# Mutating a minibinder against a Myxococcota transcriptional regulatory protein

The target is a transcriptional regulatory protein from Myxococcota, possibly a single domain of it.

Target sequence: MCREVGRVLDCIGDKWSVLVMRLLAQRSQRFSELRRCISGVSQKMLTATLRKLERNGFITRKVTPTVPARVDYALSALGRDVMVPIDALASWALANQQKVTRARSTYDARASRDTPLARR

Starting binder sequence: MSEEDRRIKREFTYGIAKAGDHRMAGYARRRGKSLAEQKEAVTIARRLAIMDARELFGDLSPEEIAEVVRAAYDDVMRALN

This is the structural model for those sequences.
């Protein structure tokens, strides 16, 4: 039960997963089209991302048995549904960006003062 | 980058921005937020769309991205009124 929620949170917390879902929400895409469209994404990274998204049911994969085989990816209904809470969380993060940045700076400054003078 | 690739990336930028703006306005509306609050949500979503497009389409200039995202924002804002 907690593991199931954790899997979804891990997936939607991954930047590449969210960005790929946003692209696929516009239209279905072949792997090569996604790779060409996304600046600087490696084939390994994109493959891992698509596999994770498919495993969680957020995208569908369709194989057409041509030579070579055609593989198309599309955002599933579940994937479209999960985009709403994702955008809400992202919006919250942006709206509270200054508070989060300030907290991190305060922590880092205190951690520097609290660090022992030398570590062995 | 070819002119065709540029056109496609601009189309995706517009679509992603417009969809995100509508999702956030809809989210605010379903929570009983005022029209002014729905518009504020869209304004925040516009900033997110710029960040996403810069991450996805690093070979589009910041100016191109802002132009396209603004067009989506304007369209959504008109639809809200």
């Amino acid at each position: 039960m907690c593991r199931e929620v954790g899997r979804v949170l891990d997936c939607i917390g991954d930047k590449w997963s969210v960005l790929v879902m946003r692209l696929l929400a516009q239209r279905s895409q072949r792997f090569s089209e996604l790779r060409r469209c996304i600046s600087g994404v490696s084939q390994k990274m994109l493959t891992a991302t698509l596999r994770k998204l498919e495993r969680n049911g957020f995208i569908t994969r369709k194989v057409t048995p041509t030579v070579p085989a055609r593989v198309d990816y599309a955002l599933s209904a579940l994937g479209r549904d999960v985009m709403v809470p994702i955008d809400a969380l992202a919006s919250w993060a942006l709206a509270n960006q200054q508070k989060v940045t300030r907290a991190r700076s305060t922590y880092d400054a205190r951690a520097s003062r609290d660090t022992p003078l030398a570590r062995r | 980058m070819s002119e065709e690739d540029r056109r496609i990336k601009r189309e995706f930028t517009y679509g992603i921005a417009k969809a995100g703006d509508h999702r956030m306005a809809g989210y605010a509306r379903r929570r009983g937020k005022s029209l002014a609050e729905q518009k504020e949500a869209v304004t925040i979503a516009r900033r997110l769309a710029i960040m996403d497009a810069r991450e996805l389409f690093g070979d589009l200039s910041p100016e191109e991205i802002a132009e396209v995202v603004r067009a989506a924002y304007d369209d959504v804002m008109r639809a809200l009124n």

All structures and binding effects here are computed rather than measured, and may be mistaken.

## G15M+G58L

Q: Is G15M+G58L predicted to reduce the starting binder's hold on the target?

A: Yes, greatly, so the start remains the parent sequence, the best design so far. Both glycines make backbone hydrogen bonds to the target, G15 to Q26 and G58 to S39. The variant cannot be placed reliably. Side chains may crowd these close approaches, but either mutation could be responsible.

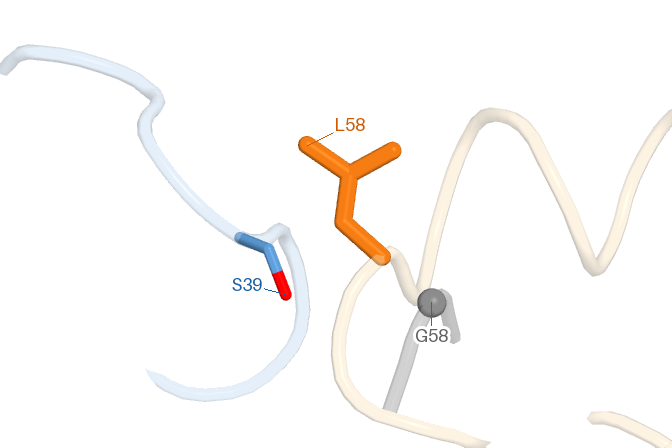
G58L beside target S39, with the old side chain gray, the new one orange and target residues blue, as in all close-ups. Here and below, any dashes link polar atoms that lie close in one sampled model; the text follows the consensus of the predictions, so the two can differ.

## L56V

Q: How does L56V alter predicted recognition of the target?

A: Recognition worsens sharply, and the mutation is dropped. L56, on the binder's second helix, rests against target L19, L23 and I38 and forms a backbone hydrogen bond with S39. No dependable binding arrangement emerges with valine, which is probably too short for this hydrophobic patch.

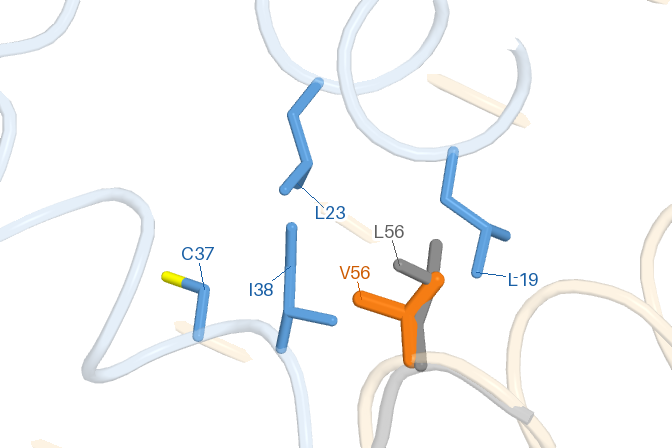
L56V with target L19, L23, C37 and I38.

## I8T

Q: Would I8T be a gain or a loss for predicted binding?

A: A gain, and it enters the parent sequence. Both residues at this first-helix position only graze target R27, so contacts do not explain the result. Polar threonine may suit the edge of the interface better.

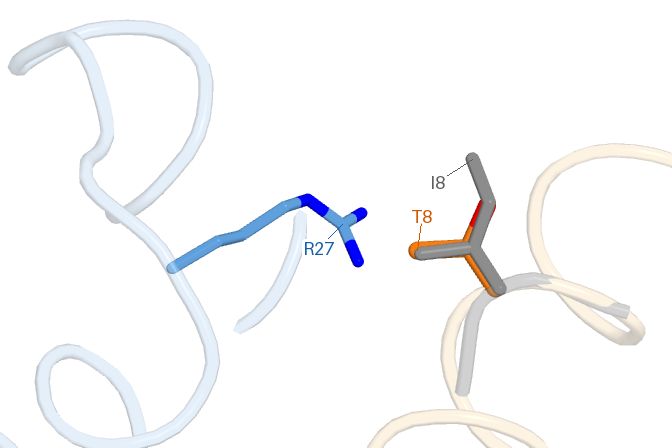
I8T near target R27.

## I50V+E55A

Q: Is I50V+E55A expected to reduce binding?

A: No, it increases predicted binding, and both second-helix mutations are carried forward. Position 50 has no lasting target contact before or after. E55 lies against target K15 and L19, forming a salt bridge with K15, whereas alanine just brushes L19. The bridge seems dispensable, though the contacts explain neither the gain nor which mutation supplies it.

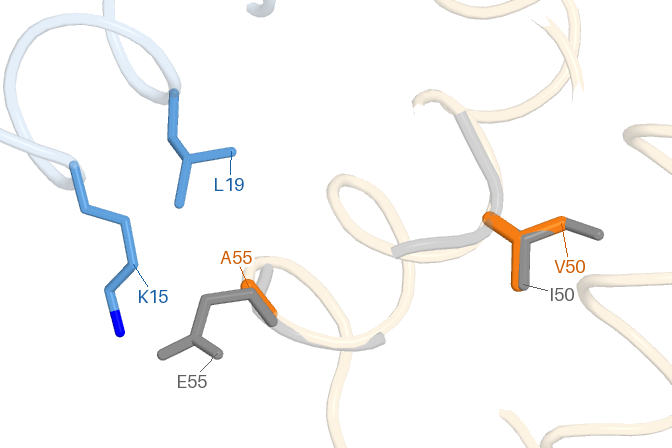
I50V+E55A with target K15 and L19.

## L56T

Q: How does L56T change recognition in the model?

A: It becomes much worse, and leucine stays. Threonine keeps target L23, I38 and the backbone bond to S39, but misses L19. Binder D52 also loses L19, while F12 picks up target Q29. As with valine, a short, branched side chain seems unable to fill leucine's place.

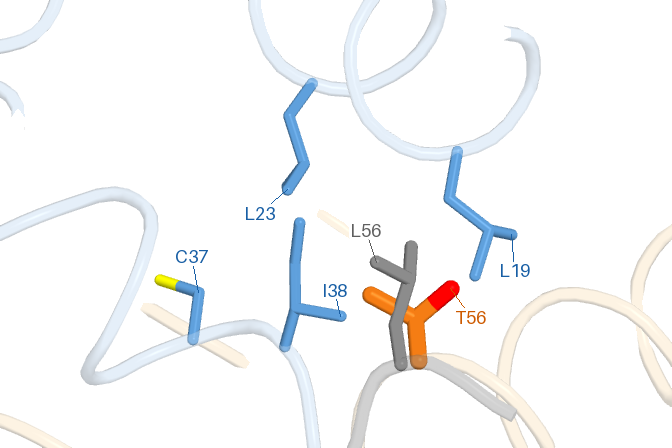
L56T with target L19, L23, C37 and I38.

## F12Y+R47E

Q: Would F12Y+R47E be a predicted gain or loss?

A: A large loss, so neither is kept. On the first helix, tyrosine retains phenylalanine's contacts with target L23, Q26, R27 and C37 and adds hydrogen bonds to R27 and Q29. On the second, position 47 still touches target L94 despite its reversed charge, but binder M51 no longer does. The added bonds do not rescue the pair, and the blame cannot be divided.

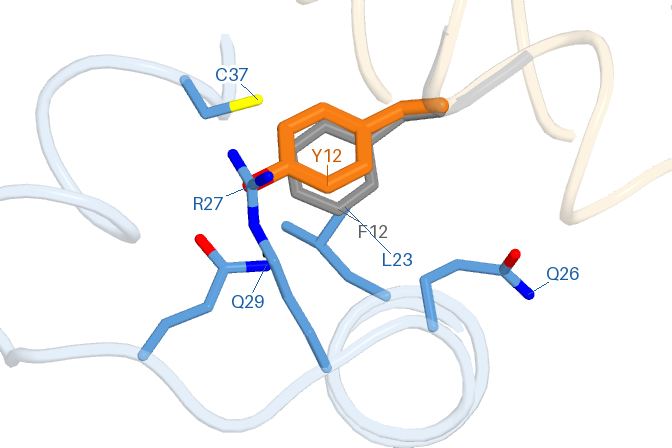
F12Y with target L23, Q26, R27, Q29 and C37.

## L56W

Q: Does L56W reduce predicted binding?

A: Yes, severely, and it is discarded. Leucine's fit against target L19, L23 and I38 gives way to an uncertain placement of the binder. Since both smaller and larger residues fare badly, this patch appears to select for shape as well as hydrophobicity.

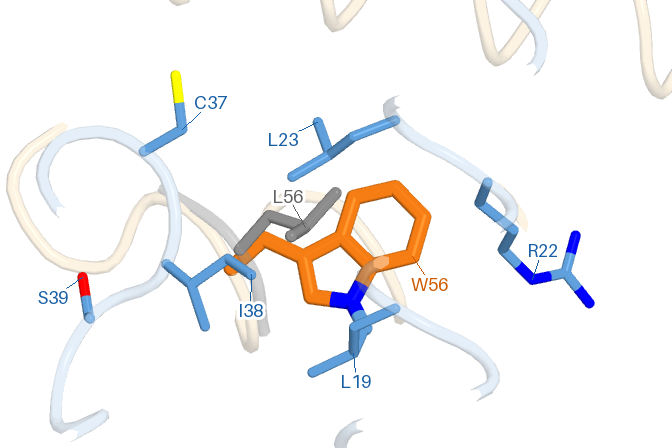
L56W with target L19, R22, L23, C37, I38 and S39.

## F57Y

Q: What does F57Y do to predicted recognition?

A: Recognition worsens greatly, so the parent sequence stands. F57, in the loop after the second helix, sits against target L23 and C37. The variant yields no trustworthy complex. Tyrosine's hydroxyl may lack room or a polar partner on this nonpolar surface.

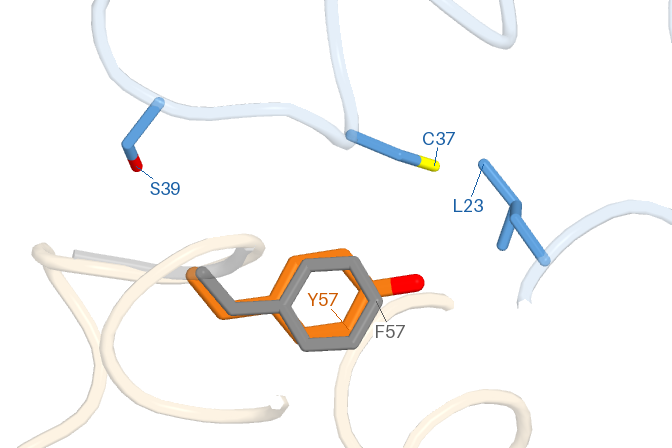
F57Y with target L23, C37 and S39.

## R23A

Q: Would R23A be a gain or a loss for modelled binding?

A: A heavy loss, and arginine stays. On the first helix, binder R23 lies along target M83 and V84 and forms a salt bridge with D87. Alanine merely touches D87. Binder G15 also loses its bond to target Q26, and binder M24 and M51 lose target D87 and L94, respectively. Arginine's reach and charge apparently outweigh any repulsion from nearby target R22.

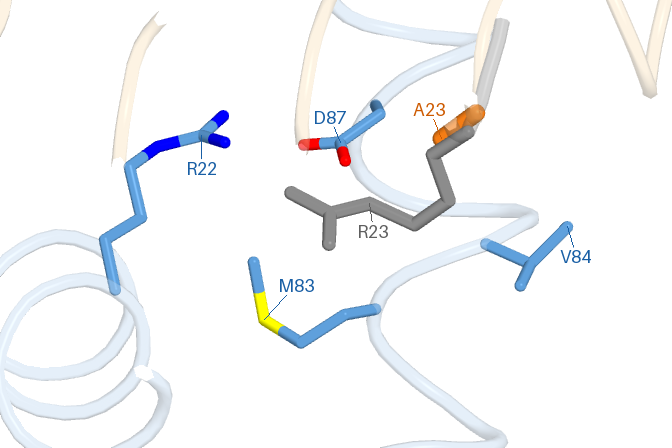
R23A with target R22, M83, V84 and D87.

## I44A

Q: Is I44A predicted to weaken binding?

A: Yes, by a wide margin, and it is set aside. I44, on the second helix, covers target S91 and L94, while alanine scarcely reaches L94. Elsewhere, binder F12 and R23 gain packing against target Q29 and D87, but binder G15, R23 and M24 lose target Q26, V84 and A88, respectively. Isoleucine's bulk probably helps seat the whole binder.

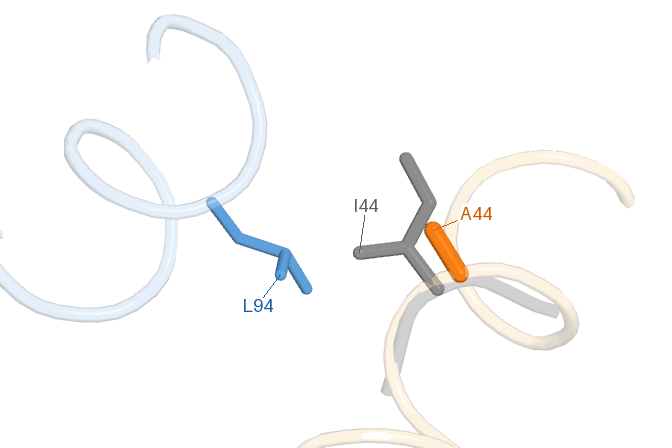
I44A near target L94, with the old binder laid onto the new pose.

## A19D

Q: How does A19D alter recognition in the prediction?

A: Recognition improves, and A19D joins the parent sequence. Alanine on the first helix hardly meets target Q26, whereas aspartate hydrogen-bonds to it. Binder F12 also gains target Q29. The likely benefit is a carboxylate that can accept a bond from glutamine's amide.

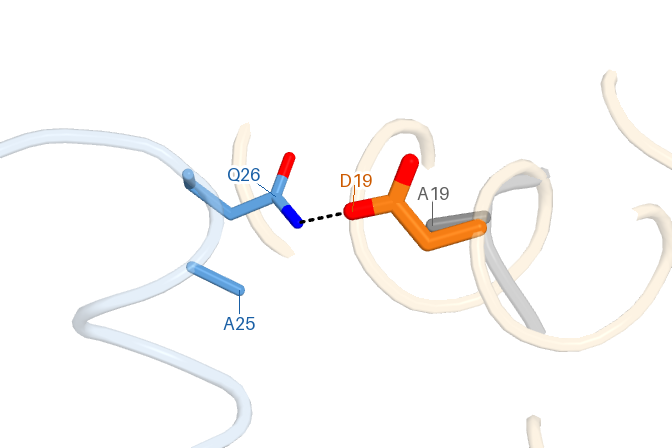
A19D with target A25 and Q26.

## F12Y+D19Y

Q: Is F12Y+D19Y a gain or a loss for expected binding?

A: A large loss, and both are left behind. Y12 hydrogen-bonds to target R27 and Q29 and makes a backbone bond with Q26. Y19 leans on target A25 and Q26, giving up aspartate's hydrogen bond, while binder G15 and I16 both lose Q26. Disturbance around Q26 may be the cost. F12Y appears in two poor variants, but never alone, so its own effect is uncertain.

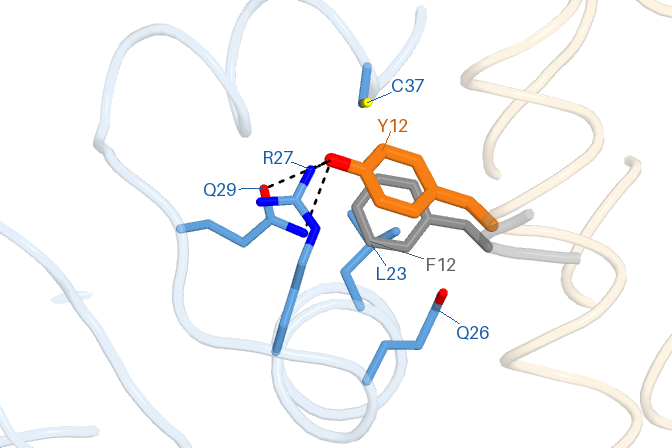
F12Y with target L23, Q26, R27, Q29 and C37.

## I16E+R23L

Q: Does I16E+R23L lower predicted binding?

A: Yes, drastically, and neither is retained. I16, on the first helix, nestles against target R22, L23 and Q26, while binder R23 pairs with target D87. The variant has no reliable docking position. Glutamate puts charge at a packing site and leucine cannot form the salt bridge, so either could hurt.

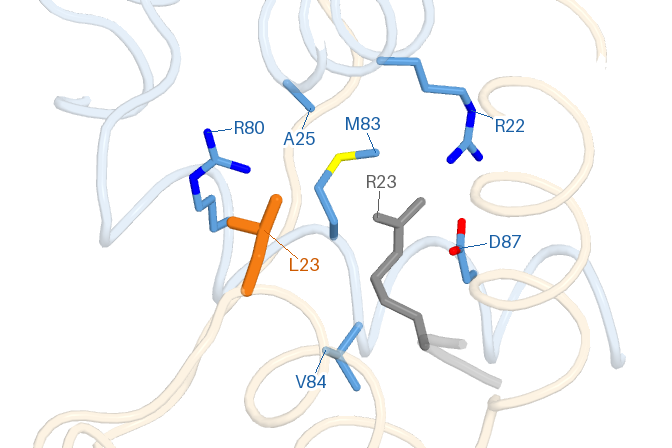
R23L with target R22, A25, R80, M83, V84 and D87, the variant laid onto the earlier design's pose.

## K9S

Q: How does K9S affect modelled recognition?

A: Recognition worsens, so lysine remains. K9 reaches from the first helix to target C37, while serine makes no persistent contact. The backbone bond from binder G58 to target S39 also disappears. Lysine's long chain may help steady this end of the interface.

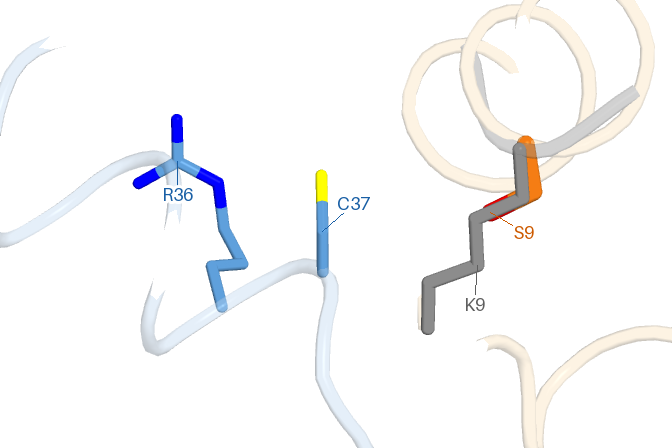
K9S with target R36 and C37.

## G20H

Q: Would G20H be a predicted gain or loss for binding?

A: A loss, and glycine is kept. G20, on the first helix, only skims target D87. Histidine packs against target R22 and hydrogen-bonds to R22 and D87, but binder G15 loses its bond to target Q26 and I16 loses target L23. The ring may nudge the helix away from more valuable contacts.

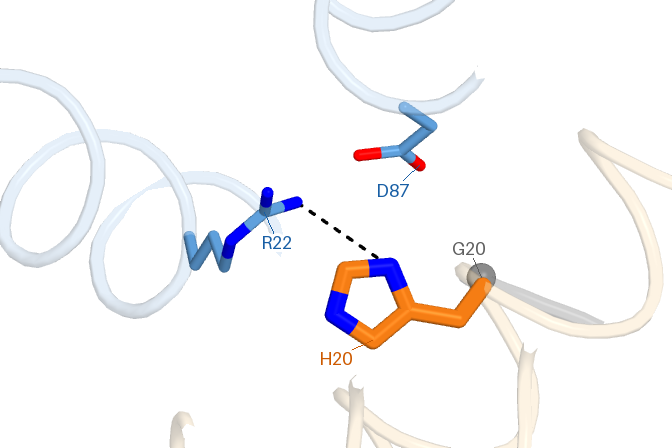
G20H with target R22 and D87.

## V50I

Q: Is V50I expected to reduce binding?

A: No, predicted binding holds about level, and the parent sequence keeps valine. Neither residue engages the target consistently. Because this reversal changes so little, E55A is the likelier source of the earlier gain from I50V+E55A.

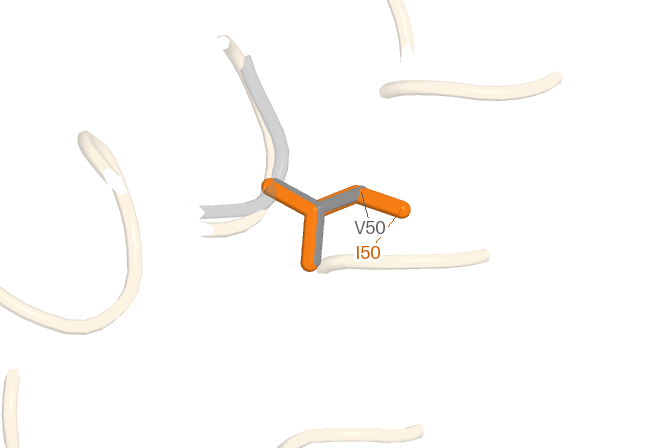
V50I, with no target residue close enough to be drawn.

## I16E

Q: How does I16E alone alter predicted recognition?

A: It worsens greatly, and isoleucine stays. Packing against target R22, L23 and Q26 is replaced by an unreliable placement, so I16E does harm even without R23L. Despite the positive charge on R22, this site seems to need a well-fitting nonpolar side chain.

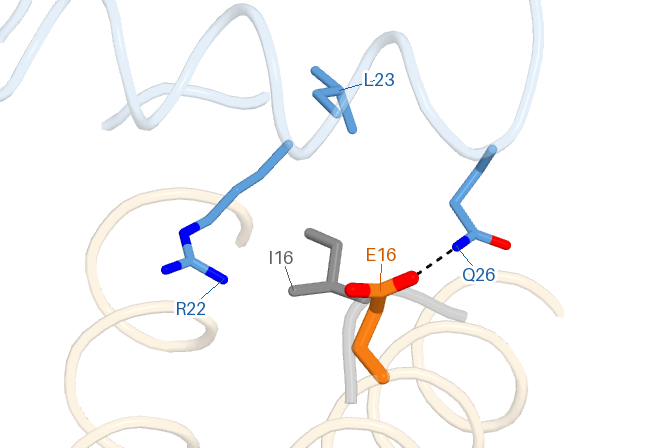
I16E with target R22, L23 and Q26.

## D52S

Q: Would D52S be a gain or a loss in the model?

A: Neither one: predicted binding is about the same, and aspartate is retained. D52, on the second helix, touches target L19 and R22 and forms a salt bridge with R22. Serine offers R22 a hydrogen bond instead, while binder A55 gains target L19 and L56 loses target L23. A neutral polar partner appears sufficient here.

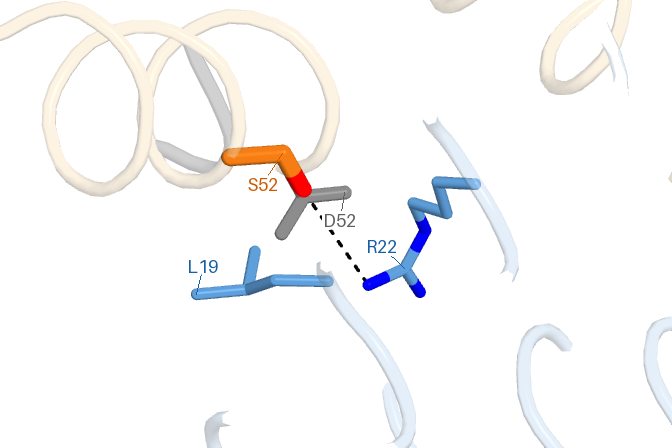
D52S with target L19 and R22.

## I16L

Q: Does I16L reduce computed binding?

A: Yes, greatly, and it is not adopted. Where isoleucine meets target R22, L23 and Q26, leucine only grazes Q26. The two are the same size but branch differently, so the site probably depends on isoleucine's shape, which glutamate also lacks.

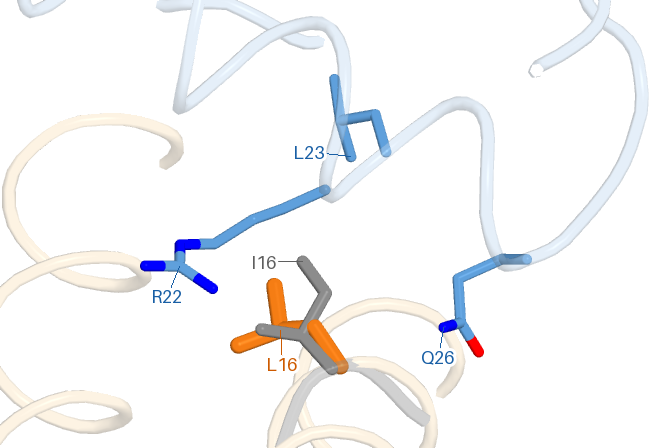
I16L with target R22, L23 and Q26.

## The final design

The best design is I8T+A19D+I50V+E55A. It is predicted to bind far better than the start, and its interface is modelled with confidence.

Final binder sequence: MSEEDRRTKREFTYGIAKDGDHRMAGYARRRGKSLAEQKEAVTIARRLAVMDARALFGDLSPEEIAEVVRAAYDDVMRALN

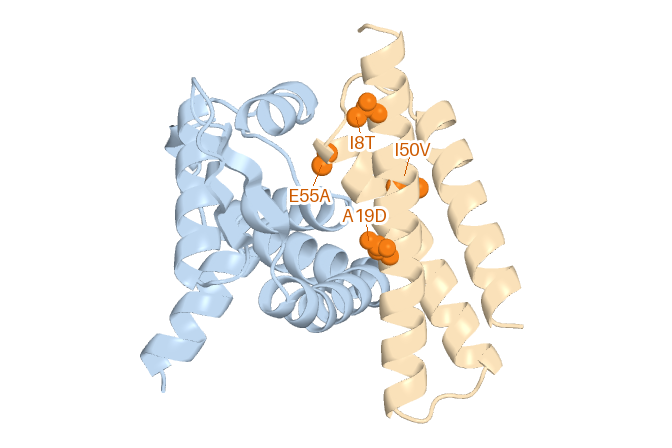
The whole final complex, with the target pale blue, the binder pale orange and side chains that differ from the start as orange spheres.

## What this target wants from a binder

The predictions favor closely fitted nonpolar side chains around target L23: isoleucine at binder position 16, leucine at 56 and phenylalanine at 57. F12 shares this patch. Along target M83 to L94, they favor arginine at 23 to pair with D87 and isoleucine at 44 to cover S91 and L94. Binder M24, Y27, L48 and M51 also pack there, but are untested.

Elsewhere, they favor aspartate at 19 for target Q26, a long side chain at 9 for target C37, threonine at 8 and probably alanine at 55. Position 52 accepts aspartate or serine opposite target R22, and position 50 accepts valine or isoleucine.

They disfavor reshaping positions 16, 56 and 57, shortening 9, 23 or 44, and adding bulk at G20. Binder G15 and G58 are safest left as glycine, though they are tested only together. Extra hydrogen bonds are best avoided when they cost existing packing or the backbone bonds to target Q26 and S39.